The target is an HTH tetR-type domain-containing protein.

Target sequence: MAPRTRAEALSRERIVEAAVELLDADGERGLTFRTLTERLATGPGAIYWHVPNKGALLDAATASVIAAALTVDAGRSPQDEIRAIGLSLFEAIESHPWLSPQLALQLSRSPRGSVTPRIFEAIGQRVSALGIPENTWFTATSALVHYVFGAAGQNAANSRVLGPGVDRAEFLRAAANAWEDLDPAEFPFLRSIADEVREHDDREQFLTGIELILAGMTGGSRRP

Starting minibinder: MSREEEFWREFGREGVERSAESDISEEEFRENIREIGRDLGYEEEAEKVIDKFLERRRELRRRR

Co-folded model of the target and the binder:
Amino acid sequence: MAPRTRAEALSRERIVEAAVELLDADGERGLTFRTLTERLATGPGAIYWHVPNKGALLDAATASVIAAALTVDAGRSPQDEIRAIGLSLFEAIESHPWLSPQLALQLSRSPRGSVTPRIFEAIGQRVSALGIPENTWFTATSALVHYVFGAAGQNAANSRVLGPGVDRAEFLRAAANAWEDLDPAEFPFLRSIADEVREHDDREQFLTGIELILAGMTGGSRRP
Amino acid sequence: MSREEEFWREFGREGVERSAESDISEEEFRENIREIGRDLGYEEEAEKVIDKFLERRRELRRRR
């Protein structure tokens, strides 16, 4: 039962919004009943009515951000929509760094109360429209989901390691230089691509990876 | 006022009443009280009063 019916009543939506703000500011450590009651200027019993523990708060915050990320405009093709969903998830994980470990946790947990089915369903619906054999749909969907989480998660982790004031382009230049110093007998491939690392753009690389997967599962199909 | 009474006023009365409307297990209720007690700075107090909160929840559920 909601404590009040007027506009001033505390709502689950308001609690989840505050939780996302706290998570964005201080990560999982910043989200507690104390910080939430302080942010919302309410009692912890009122919050407990809507969400009974921190795990439920984290699940609800994760679900809220993912639901928004999965809402994409209709595209000209299922491939376009897969790219849009993938990019939206990449950007959500980039904007909400606490999200990556939460998603990894939910992939390992029971699907009840998890966003994993929503992500698989959203991508899988588009996969089912690609015209590929039905017996490949699970593998195709899994490949896209795992690529999105792996690549977006690595991008978010890289941002954390760099810290403030370290430019991503400067880091990549240093990495390329280090690769050029490797033993050419042992590392001929890495040396051959060092210039590509210098010109690497994380967002464009992510989208190219989606393209490679789509091309592989559709045989380079043309869209109508 | 004791710290147990502070915890009851700050959370326990409203939290217990709200939880009585829910079908969560008593074990889940215990864990929730422990977590909330830790978060609000009442960790020791939560442990001391948890059975009292459970009994109050049972009473409220019988009246529903």

However plausible they seem, the structures and binding effects described here were all computed, and none was measured.

The first design made the swap D39→Y in the binder's second helix. The aspartate had rested against target T32 and F33 and hydrogen-bonded to the F33 backbone, while its own backbone bonded to target R34. The swap was predicted to diminish binding, and no reliable pose emerged. A short carboxylate is well suited to accepting bonds from backbone amides, and a bulky phenol probably could not take its place.

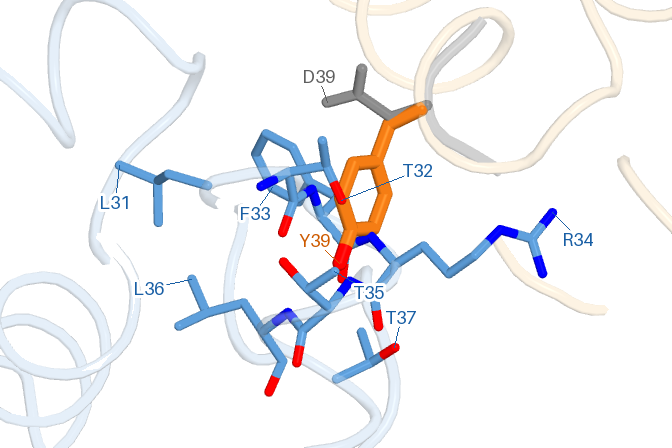
D39→Y laid onto the starting pose near target T32, F33 and R34, with the old side chain gray, the new one orange and the target's residues blue. The close-ups each come from a single predicted structure, whose polar contacts are dashed; the text follows the consensus of the predictions, so the two can differ.

The next design applied E14→R/R18→K/E21→K/D39→E to the starting binder. In the first helix, E14 had lain against target G45 and R18 against target W49, which E21 only grazed; D39 had held the target's F33 backbone. Predicted binding diminished, with no dependable placement on the target. Glutamate keeps aspartate's charge but may overreach a close backbone bond, although the two charge reversals could equally have been responsible.

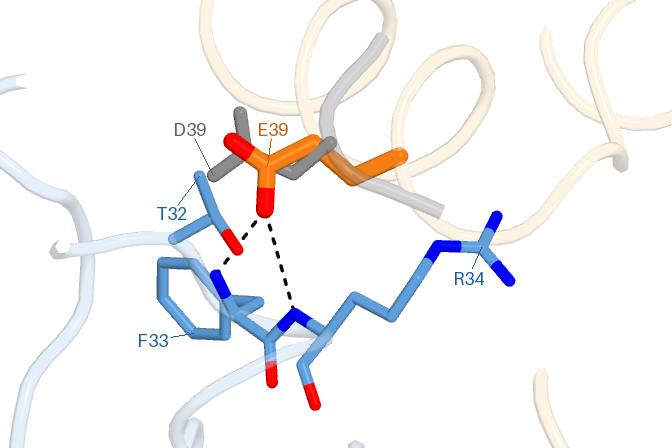
D39→E beside target T32, F33 and R34.

R18→S/D39→H replaced the arginine lying on target W49 and the aspartate beside target T32 and F33. This pair was predicted to diminish binding, and the pose became uncertain. Serine is probably too short to cover the tryptophan ring, and histidine lacks the carboxylate, so either swap could have mattered.

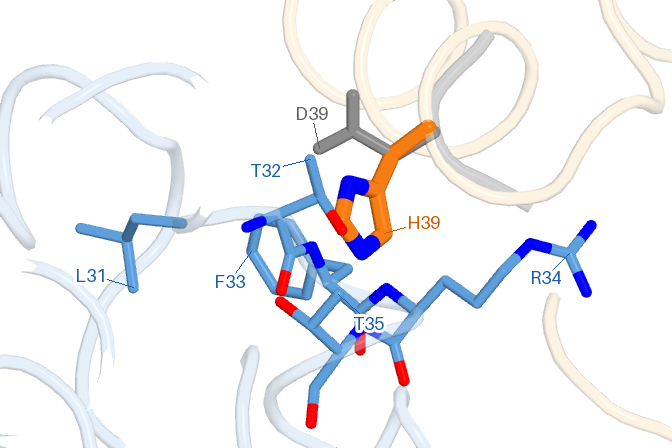
D39→H laid onto the starting pose near target T32, F33 and R34.

In E10→D/E21→Q/I36→T, the outgoing E10 had touched target P44, E21 had brushed target W49, and I36 had nestled against target F33 and Y48. The prediction was for diminished binding, without a trustworthy complex. Putting a small, polar threonine against aromatic rings plausibly cost hydrophobic contact, but that swap was not tested alone.

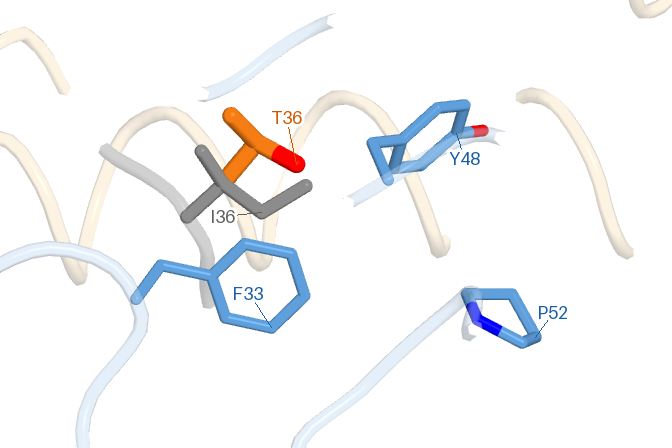
I36→T among target F33, Y48 and P52.

E10→T/E21→A/E35→Q changed three glutamates. E10 had met target P44 and E21 the fringe of target W49, while E35, in the second helix, had lain along target N53 and K54 and bonded to the K54 backbone. Binding was predicted to diminish, and the binder could not be placed with confidence. Glutamine preserves length but removes a charge that may suit the target's lysine and backbone amide; shortening E10 may also have hurt.

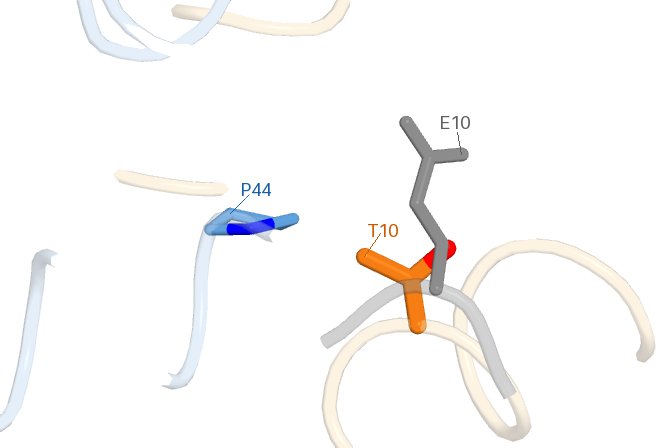
E10→T laid onto the starting pose beside target P44.

F11→P/E14→D/E35→D/L40→V involved both contacting helices. F11 had covered target P44, G45 and Y48, E14 had touched target G45, and E35 had engaged target N53 and K54. L40 had leaned on target R34 and P44, bonding to R34 through its own backbone. The set was predicted to diminish binding and gave no convincing pose. Proline removed an aromatic ring and may have distorted the helix, while the other swaps each shortened a contacting side chain.

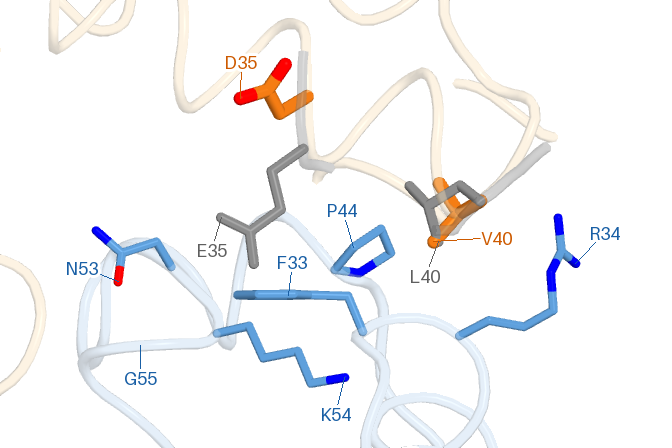
L40→V and E35→D with target F33, R34, P44, N53 and K54.

E14→D/N32→R/E35→A/D39→Y altered the contact with target G45 and a run of polar residues on the second helix. Binder N32 had sat against target Y48 and P52 and hydrogen-bonded to target Y48 and N53, while E35 and D39 had bonded to the target's backbone. Once more, modelled binding diminished and the pose was unresolved. D39→Y had been unfavorable alone, so little could be inferred about its companions. The starting binder remained the current lead.

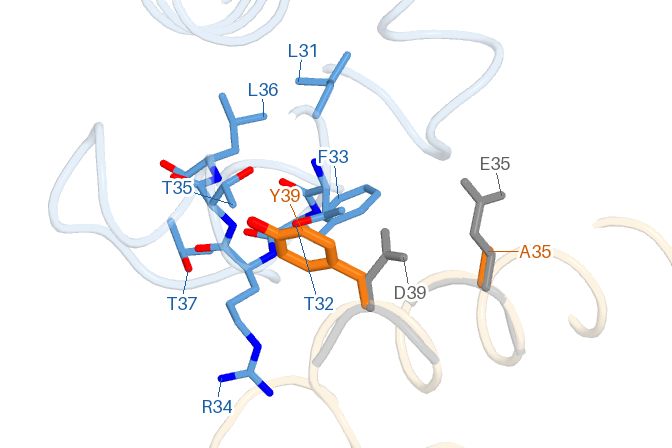
D39→Y and E35→A laid onto the starting pose, with target residues L31 through T37.

R18→K, made by itself, exchanged the arginine on target W49 for another positive residue. It was predicted to boost binding and became the current lead. The lysine lay against both Y48 and W49 of the target and hydrogen-bonded to the W49 backbone, although binder S19 lost its packing on Y48. Its slim chain probably fitted along the rings while delivering the amine to a backbone carbonyl. In hindsight, this swap was unlikely to have caused the setback in the second design.

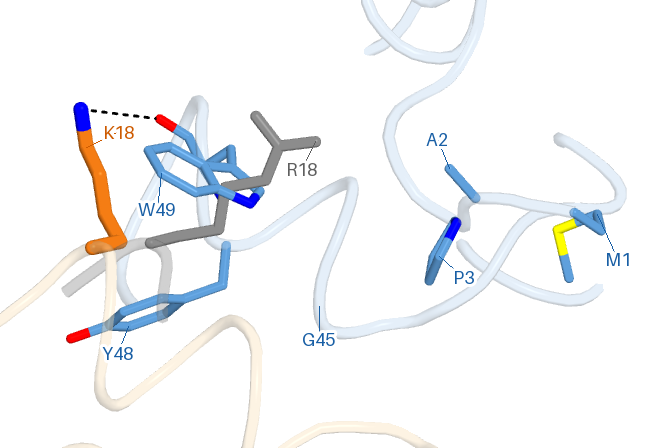
R18→K near target G45, Y48 and W49.

E14→P/E17→K was built on that lead, in whose model E14 had touched target P3, R4 and G45 and bonded to the target's A46 backbone. E17 had rested on target W49. Together the swaps boosted predicted binding, and both were carried forward. P14 kept only the G45 contact, and K17 stayed on W49. A compact proline may suit the bare surface over a glycine, and a positive side chain may suit an aromatic ring better than an acid does, but their contributions could not be separated.

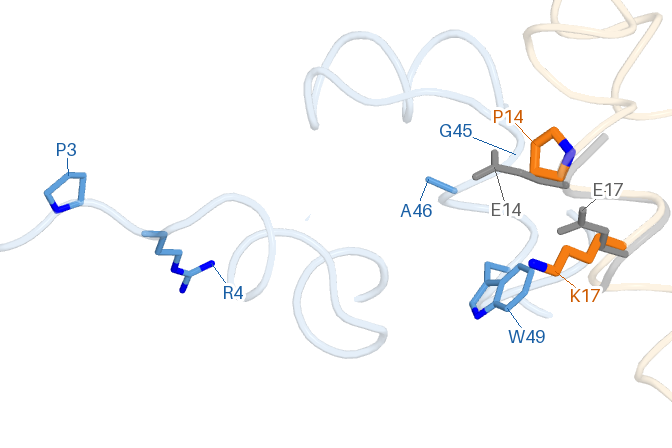
E14→P and E17→K with target P3, R4, G45, A46 and W49.

R38→E reversed the charge of a second-helix residue that had made no lasting contact with the target. Diminished binding was predicted, and the swap was dropped. The glutamate made no lasting contact either, so the interface offered no direct explanation.

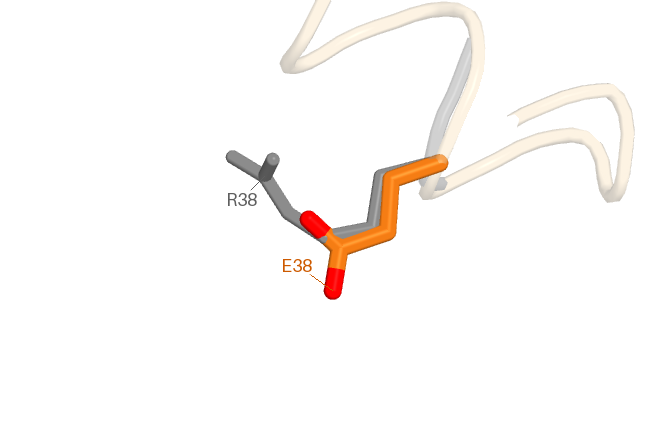
R38→E, with no target residue near enough to be drawn.

E21→R/L60→H paired a position at the edge of target W49 with a third-helix leucine that had stayed clear of the target. Predicted binding diminished sharply, and no credible pose remained. Losing the leucine might have disturbed the binder's own fold, though this design could not distinguish that from an effect of the arginine.

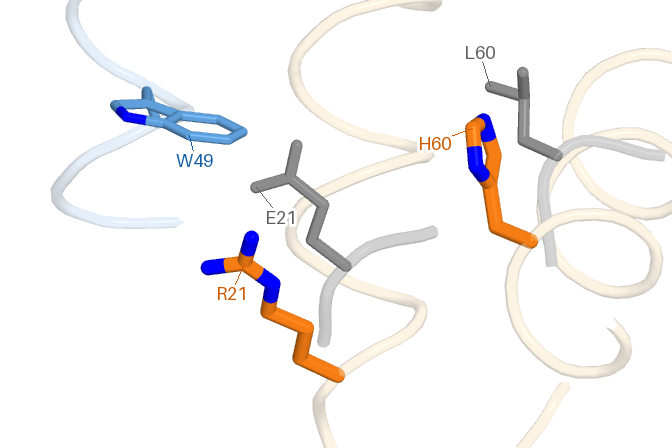
E21→R/L60→H, with target W49 drawn.

S19→A/E21→R changed two first-helix residues that had only skimmed target Y48 and W49, respectively. It was predicted to leave binding essentially unchanged, and the current lead stood. A19 still just brushed Y48, whereas R21 settled against W49. Arginine was thus tolerated here, which cast suspicion on L60→H in the preceding design.

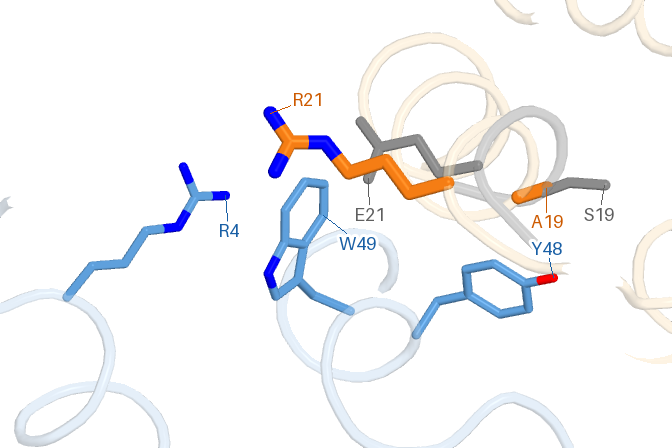
E21→R and S19→A near target R4, Y48 and W49.

W8→F/P14→A/S19→A/E21→Q lay entirely in the first helix. W8 had no persistent target contact, P14 had sat on target G45, and S19 and E21 had grazed target Y48 and W49. The combination was predicted to diminish binding greatly. A14 still touched G45, A19 moved onto Y48, F8 stayed clear and Q21 remained peripheral, but binder E10 lost a backbone-to-backbone hydrogen bond with target G45. Proline may have shaped the helix to favor that bond, although no design tested its removal alone.

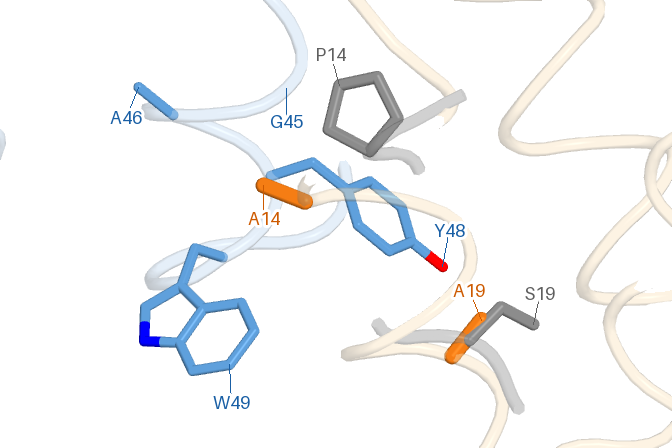
P14→A and S19→A with target G45, A46, Y48 and W49.

W8→M/S19→A/G37→A/G41→A again replaced the serine beside target Y48. It also changed three residues with no regular target contact: W8, G37 in the second helix and G41 in the following loop. This design was predicted to boost binding and took over as the current lead. A19 pressed against target Y48 and binder F11 gained contact with target P44, while the other new residues stayed off the target. Since S19→A had also appeared in neutral and unfavorable designs, the gain may have come from within the binder, where alanine at 37 could steady the helix.

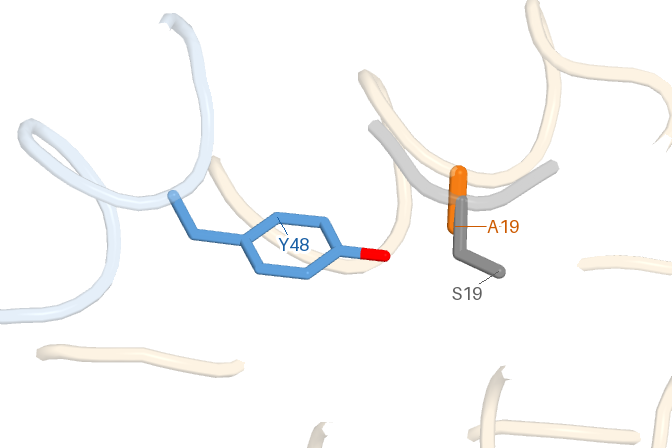
S19→A beside target Y48.

E21→R/A41→G/D51→E revisited the glutamate at the rim of target W49, restored the loop glycine and lengthened a third-helix acid. Neither A41 nor D51 had held a contact with the target. A further boost in binding was predicted, and all three swaps were kept. R21 lay on target W49, G41 brushed target R34, and E51 remained apart. Binder E35 also gained packing on target K54, and the backbone of binder L40 gained a bond to R34. Because R21 had reached W49 before without a net benefit, a more flexible loop may have helped to seat the second helix.

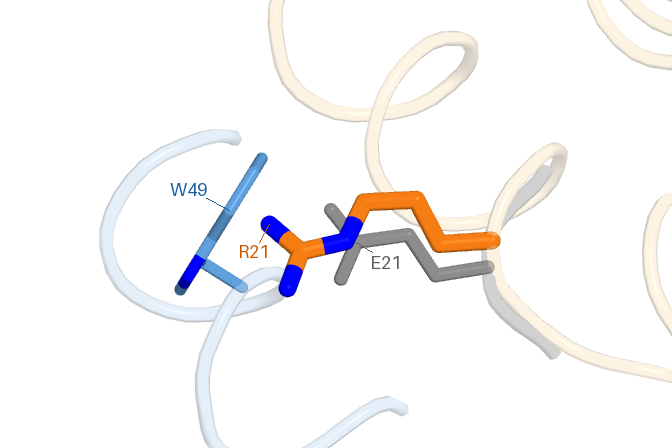
E21→R beside target W49.

K48→R/K52→R/L60→H changed three residues of the binder's third helix, none of which had kept contact with the target. The swaps were predicted to diminish binding and were discarded. The new side chains also stayed away, yet the first helix's contacts shifted. Binder F11 gained packing and a backbone bond with target G45, and A19 gained contact with target Y48. Meanwhile E10 lost its bond to G45, P14 left G45, and K17 left target W49. Both designs containing L60→H had fared poorly, suggesting an indirect structural role for the leucine.

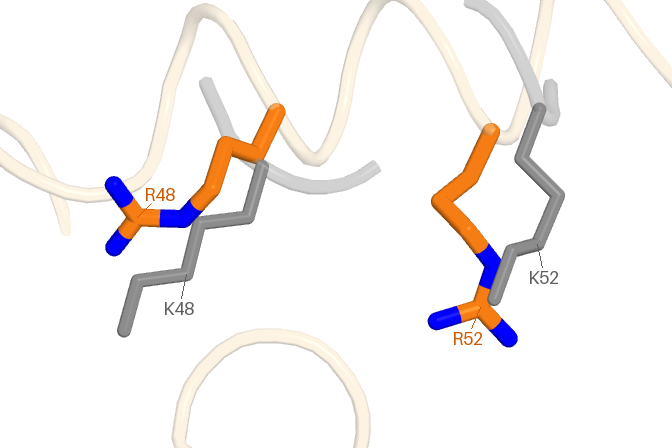
K48→R and K52→R in the binder, with no target residue near enough to be drawn.

The best design overall therefore carried W8→M/E14→P/E17→K/R18→K/S19→A/E21→R/G37→A/D51→E. It was predicted to boost binding greatly over the starting binder, and its interface was modelled with confidence.

Final sequence: MSREEEFMREFGRPGVKKAARSDISEEEFRENIREIARDLGYEEEAEKVIEKFLERRRELRRRR

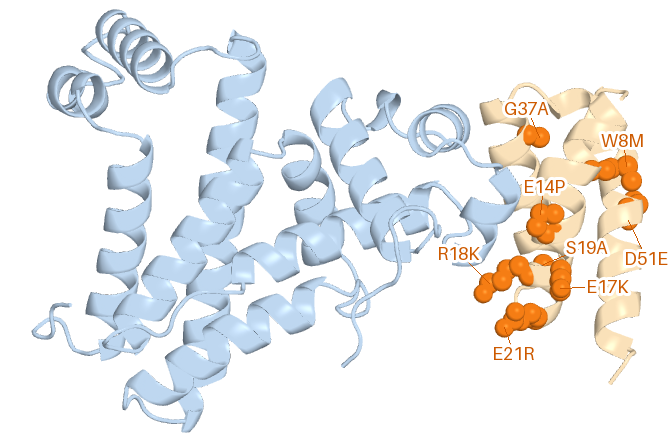
The whole final complex, with the target pale blue, the binder pale orange and the side chains that differ from the start as orange spheres.

The predictions favored a binder that covered the target's aromatic residues and hydrogen-bonded to its backbone. Around target W49 they favored long, positive side chains at binder positions 17, 18 and 21. The clearest case was K18, which also touched target Y48 and bonded to the W49 backbone. Hydrophobic binder residues F11, F29, I36 and L40 together covered target F33, P44 and Y48, while compact P14 sat over target G45 and the backbone of E10 bonded to that glycine. The second helix supplied the remaining polar anchors: the amide of N32 for target N53, the acid of E35 for the target's K54 backbone, and the short acid of D39 for its F33 backbone.

The predictions disfavored tyrosine at binder position 39 and glutamate at 38, each tested alone. On the weaker evidence of combined swaps, they also argued against other replacements for D39, against shrinking E10, F11, E35, I36 or L40, and against giving up P14 or L60.